# Stepwise edits to a nanobody against a Thermus nucleotidyltransferase domain protein

The target was a nucleotidyltransferase domain protein from Thermus.

Target sequence: MLSEALRRRQAEWEALLEEARAYAHRVREALGEARVYLFGSVARGEFNLESDIDLLVVSPHLPQDPLEGLALLHRLGGGRVEPRGLLPEEFARLEAKGALWWLEGAKEL

Starting nanobody (VHH), numbered sequentially along the chain: QLQLVESGGGLVQAGGSMRLSCAASRNIADFYVGWHRQAPGKQRELVAKIHGTSTSYADSVKGRFTISRDNTKNTVYLQMNSLKVEDTAVYYCAAFEKSGFQVYWGQGTQVTVSS

Computed backbone of the complex, before any changes:
Amino acid sequence: MLSEALRRRQAEWEALLEEARAYAHRVREALGEARVYLFGSVARGEFNLESDIDLLVVSPHLPQDPLEGLALLHRLGGGRVEPRGLLPEEFARLEAKGALWWLEGAKEL
Amino acid sequence: QLQLVESGGGLVQAGGSMRLSCAASRNIADFYVGWHRQAPGKQRELVAKIHGTSTSYADSVKGRFTISRDNTKNTVYLQMNSLKVEDTAVYYCAAFEKSGFQVYWGQGTQVTVSS
């Protein structure tokens, strides 16, 4: 009984992770060089049926305009994906300032 | 707009305990909240983090520090036990709002551990 519920939950988690990896693949097809980080409740297996798949995309090929970058990332997404984008230099500046502490423990896809 | 106010710092002898509080001006139940510290001449470091029911700790404080929250009071706590002189620092509360992609910082509270 308990093991059946755990198997169902594990399968749901694996489906969300696969959706995240499929998104990362689409990002690399569109932008080429990109790092994609999964964070939030899905990354930790603490999701529910309404949880977003939270992703951070770091790529030198994102538009300089943050709104254009966000629009591009949303066009590549679907369903439950909630993407955000940073240029590598923005990521590096935030990392140096310790402003990416919330990303610690994220899964790089 | 979110304001974070730390309290509970002060002077404590090595081996003692202290609890820090981070009071938020509004609901932070779905935020990441982290306790950070900065010792003199050192870089600011993440000490403990909470999001949902998940917690994590720096290796230097595992087993001694516990992060927790009370969402009815919009408050996050850091219980610090078995304090060492090396724990002396200004402790900062930070919160990350996922929906707004925004990080907020408190002003800090001093913790001094004497031998």

All structures were computed rather than measured, so every effect on binding is a prediction.

## 1. Phenylalanine in place of Val103

With phenylalanine in place of Val103 in the binder's CDR3, predicted binding was about equivalent to that of the starting design. Valine had only grazed target Ala99, Trp101 and Trp102, whereas the larger ring rested against target Leu94, Ala99 and Trp102. The added hydrophobic contact brought no clear benefit, and the starting design remained the current lead.

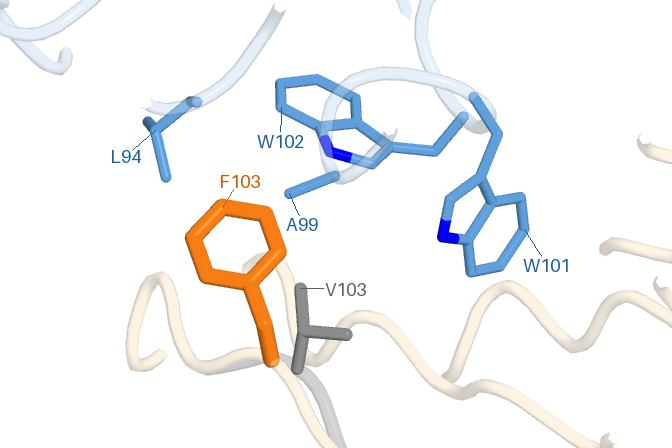
Phenylalanine (orange) in place of binder Val103 (gray), with target Leu94, Ala99, Trp101 and Trp102 in blue. These views use one predicted model apiece and draw its polar contacts as dashes; some don't hold up in repeat predictions, and the text doesn't count them.

## 2. Asparagine in place of Gly34

With asparagine in place of Gly34, the binder was predicted to underperform the current lead by a wide margin. This CDR1 glycine lay just within reach of target Trp101, and the variant could not be placed reliably on the target. A polar amide probably found too little room beside the indole ring.

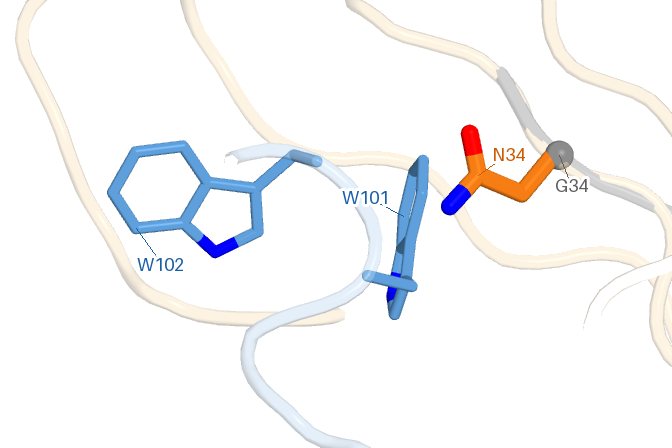
Asparagine in place of binder Gly34, overlaid on the earlier design's pose, with target Trp101 and Trp102.

## 3. Tyrosine in place of Phe96

Next to the current lead, the variant with tyrosine in place of Phe96 was predicted to bind far worse. The CDR3 phenylalanine had lain against target Trp101 and Trp102, while tyrosine gave no dependable binding geometry. Since the edit added only a hydroxyl, the site may fit the ring closely and offer a polar group no partner.

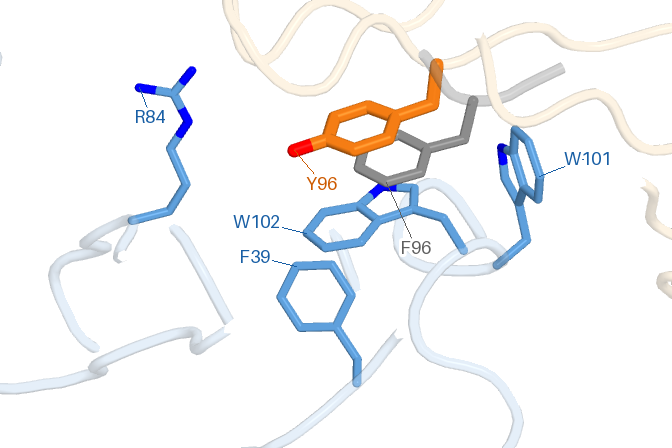
Tyrosine in place of binder Phe96, with target Phe39, Arg84, Trp101 and Trp102.

## 4. Proline in place of Lys98

After proline was put in place of Lys98 in CDR3, the predicted affinity was much lower. Lysine had leaned on target Phe39 and formed a salt bridge with target Asp54, and the variant's placement was uncertain. Proline lacks both the reach and the charge, and it also constrains the backbone, so any of these differences could have contributed.

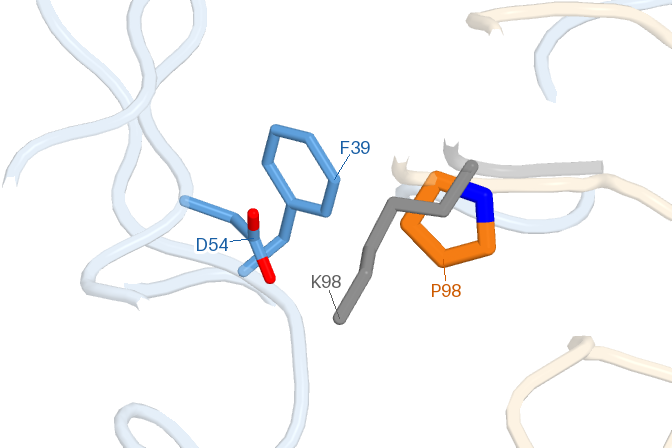
Proline in place of binder Lys98, with target Phe39 and Asp54.

## 5. Tryptophan in place of Ser99

Applied to the current lead, tryptophan in place of Ser99 strongly disfavored predicted binding. The backbone of this CDR3 serine had hydrogen-bonded to target Arg84, but no trustworthy complex emerged for the variant. Tryptophan has the same backbone groups, which suggested that its bulk kept the loop from seating.

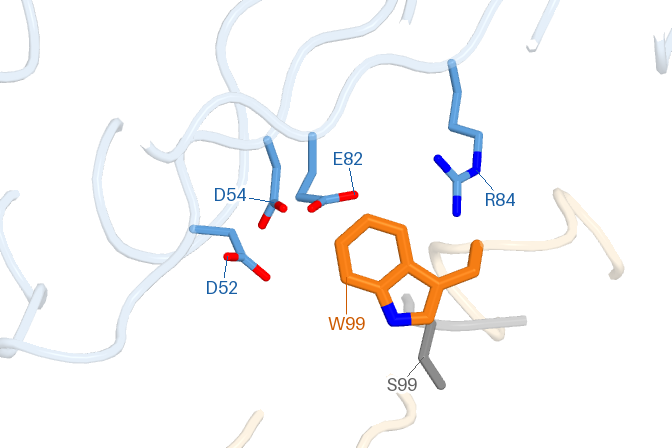
Tryptophan in place of binder Ser99, with target Asp52, Asp54, Glu82 and Arg84.

## 6. Tyrosine in place of Ala95

Owing to tyrosine in place of Ala95, the modeled interaction was severely undermined. The alanine, near the base of CDR3, had only brushed target Trp101, and the variant had no well-defined bound position. So faint a contact hardly explained the loss. The large ring may instead have disturbed the neighboring binder residues Ala94 and Phe96.

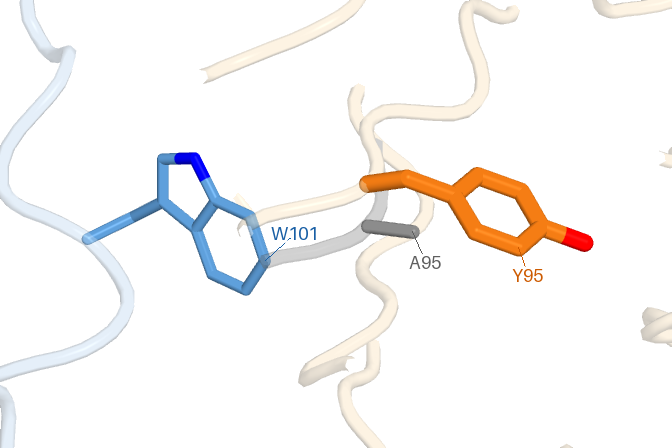
Tyrosine in place of binder Ala95, with target Trp101.

## 7. Lysine in place of Ala94

Predicted binding with lysine in place of Ala94 was far weaker than that of the current lead. The methyl group of this CDR3 alanine had sat directly against target Trp101, and the variant yielded no reliable arrangement. A long, charged side chain was probably ill suited to this small, nonpolar space.

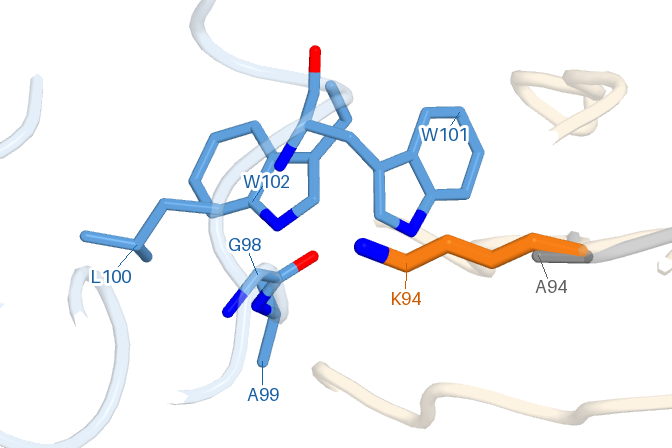
Lysine in place of binder Ala94, overlaid on the earlier design's pose, with target Gly98, Ala99, Leu100, Trp101 and Trp102.

## 8. Glutamate in place of Phe101

With glutamate in place of Phe101, the binder was expected to fall far short of the current lead. The CDR3 ring had nestled among target Leu56, Arg84, Leu86 and Trp102, whereas the variant could not be positioned with confidence. Despite the arginine, this patch is largely hydrophobic, and burying a carboxylate there was likely costly.

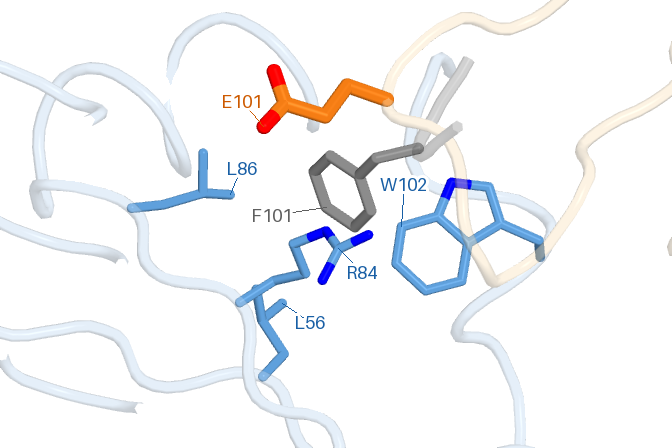
Glutamate in place of binder Phe101, overlaid on the earlier design's pose, with target Leu56, Arg84, Leu86 and Trp102.

## 9. Leucine in place of Val103

Compared with the current lead, the variant with leucine in place of Val103 was predicted to bind worse. Leucine met target Ala99 and Trp101 more fully than valine had. However, binder Lys49 lost its salt bridge to target Glu104, and binder Trp105 lost contact with target Trp101. These losses apparently outweighed the local gain.

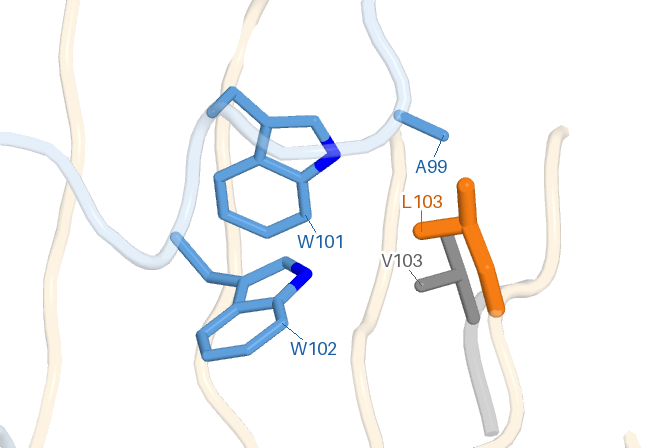
Leucine in place of binder Val103, with target Ala99, Trp101 and Trp102.

## 10. Methionine in place of Gly34

After methionine was introduced in place of Gly34, the computed affinity was much lower. The glycine's glancing contact with target Trp101 gave way to an uncertain complex. Polar asparagine and nonpolar methionine had now fared alike, which pointed to size rather than polarity as the likely limit at this CDR1 position.

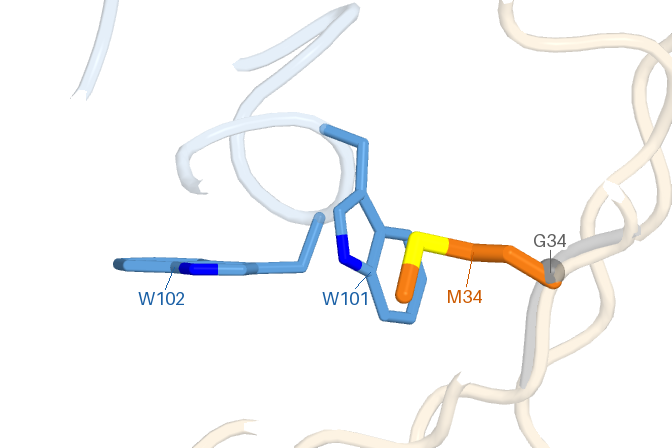
Methionine in place of binder Gly34, overlaid on the earlier design's pose, with target Trp101 and Trp102.

## 11. Glycine in place of Ser54

Applied to the current lead, glycine in place of Ser54 favored predicted binding. The CDR2 serine had touched and hydrogen-bonded to target Arg44. Glycine instead made a backbone hydrogen bond to target Glu46, and binder Thr53 gained a hydrogen bond to the same glutamate. Glycine's conformational freedom may have let the loop settle toward it. The edit was carried forward.

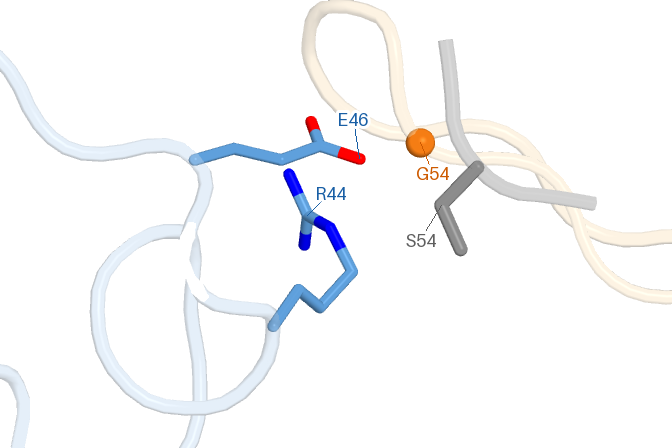
Glycine in place of binder Ser54, with target Arg44 and Glu46.

## 12. Tyrosine in place of His51

Tyrosine in place of His51 greatly undermined the modeled interaction of the current lead, which now contained Gly54. The CDR2 histidine had contacted target Gly40 and Arg44, hydrogen-bonding to the arginine through both backbone and side chain. No dependable complex was obtained with tyrosine, so the contacts left the cause unresolved.

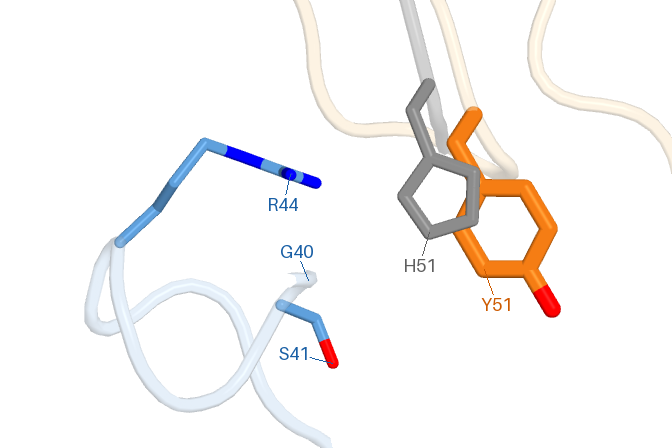
Tyrosine in place of binder His51, with target Gly40, Ser41 and Arg44.

## 13. Tyrosine in place of Ser99

Set against the current lead, tyrosine in place of Ser99 gave weaker predicted binding. It retained the backbone hydrogen bond to target Arg84 and added a hydrogen bond to target Asp52. Binder Lys98 gained a salt bridge to that aspartate but came away from target Phe39. As with tryptophan, a bulky ring here may have shifted CDR3 unfavorably.

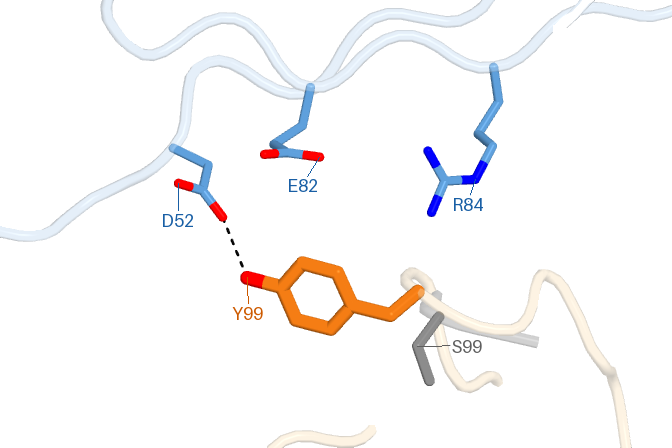
Tyrosine in place of binder Ser99, with target Asp52, Glu82 and Arg84.

## 14. Alanine in place of Gly100

With alanine in place of Gly100, the binder was predicted to outperform the current lead. Glycine had skimmed target Arg84, and alanine made no persistent target contact, although framework Leu46 of the binder now reached target Glu104. Direct contacts did not explain the gain, but alanine may have steadied CDR3 by restricting its backbone. The edit was retained alongside Gly54.

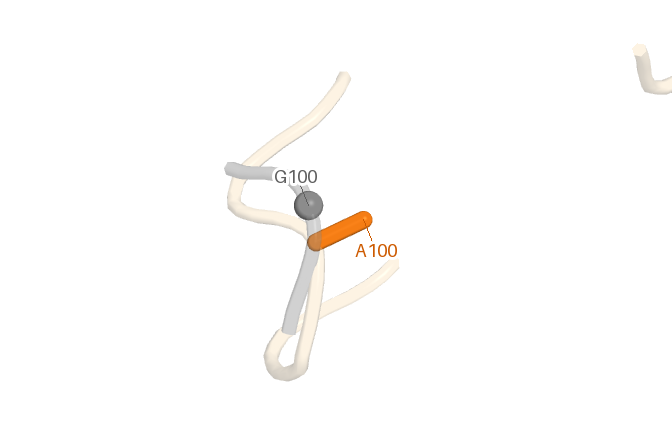
Alanine in place of binder Gly100, with no target residue near enough to be drawn.

## 15. Aspartate in place of His51

Next to the current lead, the variant with aspartate in place of His51 was expected to bind worse. Aspartate kept the backbone hydrogen bond to target Arg44 and replaced histidine's side-chain hydrogen bond and packing there with a salt bridge. It also brought a negative charge close to target Glu46. That repulsion, with the loss of the ring, probably outweighed the new attraction.

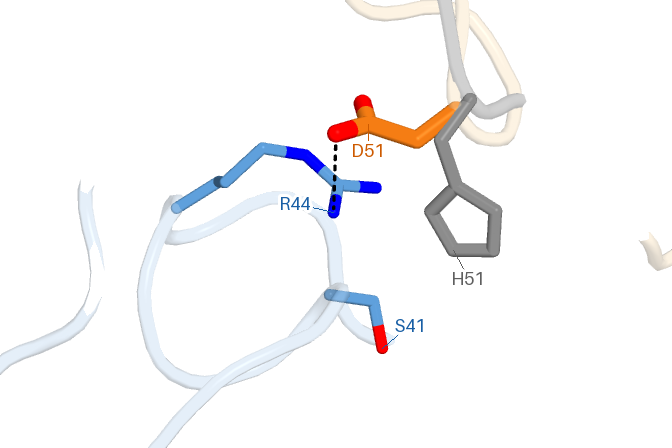
Aspartate in place of binder His51, with target Ser41 and Arg44.

## 16. Valine in place of Phe96

After valine was put in place of Phe96, the predicted affinity dropped sharply. The phenylalanine had engaged target Trp101 and Trp102, and the variant's binding mode could not be established. Valine is nonpolar but probably too short to fill the space. Together with the tyrosine result, this suggested a need for a ring of phenylalanine's size and polarity.

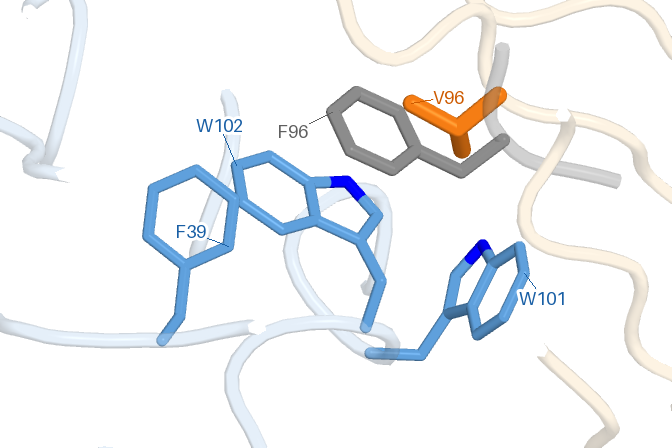
Valine in place of binder Phe96, with target Phe39, Trp101 and Trp102.

## 17. Arginine in place of Lys49

Applied to the current lead, arginine in place of Lys49 was predicted to be roughly neutral for binding. The CDR2 lysine had rested on target Trp101 and formed a salt bridge with target Glu104, also bonding to its backbone. Arginine lost the salt bridge but lay against target Trp101 and Trp102 and hydrogen-bonded to their backbones and that of Glu104.

Binder His51 and Val103 gained contact with target Gly40 and Trp101, respectively, while binder Leu46 and Ser56 let go of target Glu104. Gains and losses seemed to cancel, and lysine was kept.

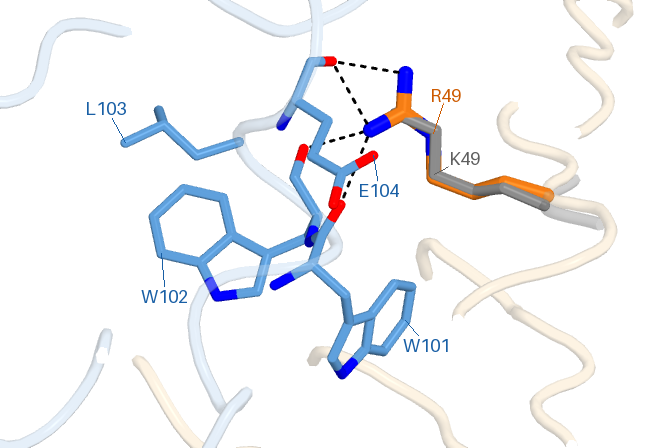
Arginine in place of binder Lys49, with target Trp101, Trp102, Leu103 and Glu104.

## 18. Tyrosine in place of His51

Tyrosine in place of His51, this time in a binder carrying Ala100, reinforced the modeled interaction. Histidine's hydrogen bonds to target Arg44 were lost, but the larger ring spread across target Gly40, Ser41 and Arg44, and tyrosine hydrogen-bonded to the Ser41 backbone. Binder Thr53 added a backbone hydrogen bond to target Glu46, and binder Val103 closed on target Trp101. Binder Leu46 and Ser56 lost their contacts with target Glu104.

The edit was carried forward. Only Ala100 distinguished this variant from that of step 12, so the outcome appeared to depend on that CDR3 residue, although the contacts did not show how.

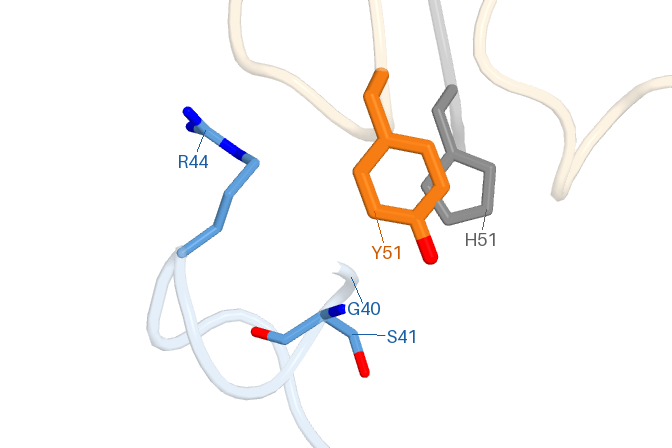
Tyrosine in place of binder His51, with target Gly40, Ser41 and Arg44.

## 19. Methionine in place of Phe101

Relative to the current lead, methionine in place of Phe101 gave far weaker predicted binding. Methionine still met target Arg84, Leu86 and Trp102 but not Leu56. Binder Leu46 also parted from target Trp101, binder Tyr51 lost its hydrogen bond to target Ser41, and binder Thr53 lost its backbone bond to target Glu46. Taken with the glutamate result, this suggested that the patch needs a broad ring as well as hydrophobicity.

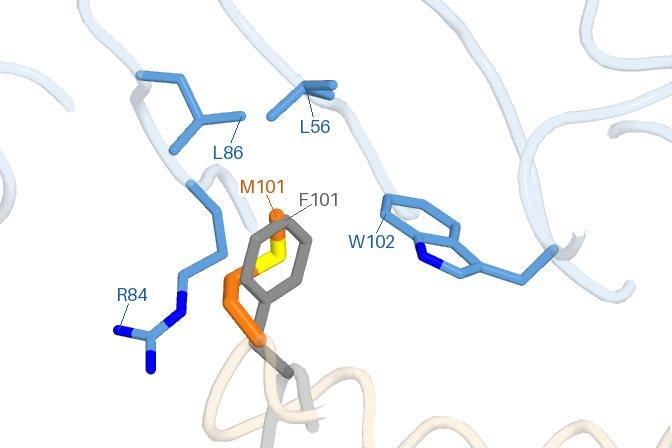
Methionine in place of binder Phe101, with target Leu56, Arg84, Leu86 and Trp102.

## Final design and target preferences

The best design combined glycine in place of Ser54, alanine in place of Gly100 and tyrosine in place of His51. It was predicted to bind far better than the starting nanobody, and its interface was modeled with confidence.

Final sequence: QLQLVESGGGLVQAGGSMRLSCAASRNIADFYVGWHRQAPGKQRELVAKIYGTGTSYADSVKGRFTISRDNTKNTVYLQMNSLKVEDTAVYYCAAFEKSAFQVYWGQGTQVTVSS

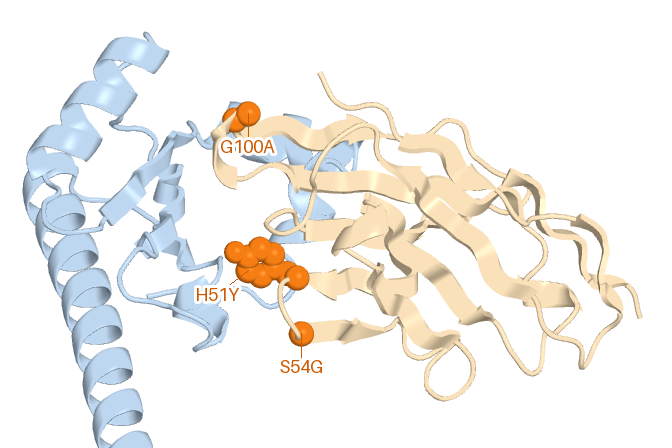
The final complex, with the target in pale blue, the binder in pale orange and side chains that differ from the start as orange spheres.

The predictions favored a binder that closely enclosed target Trp101 and Trp102. Binder Tyr32 and Phe96 contacted both, while binder His36, Leu46, Lys49, Ala94, Val103 and Trp105 surrounded Trp101. Among the residues tried, phenylalanine was strongly preferred at binder positions 96 and 101, the latter covering target Leu56, Arg84, Leu86 and Trp102. Small residues were favored at binder positions 34, 94, 95 and 99, and enlarging binder Val103 brought no benefit.

Around this core, the predictions favored binder Lys98 against target Phe39 and Asp54, and accepted either lysine or arginine at binder position 49. They also favored glycine at binder position 54, with Thr53 bonding to target Glu46, and alanine at binder position 100. Tyrosine at binder position 51 was favored only with that alanine present. They disfavored bulk at the small positions, proline at binder position 98, charge in the hydrophobic core and an acidic side chain near target Glu46.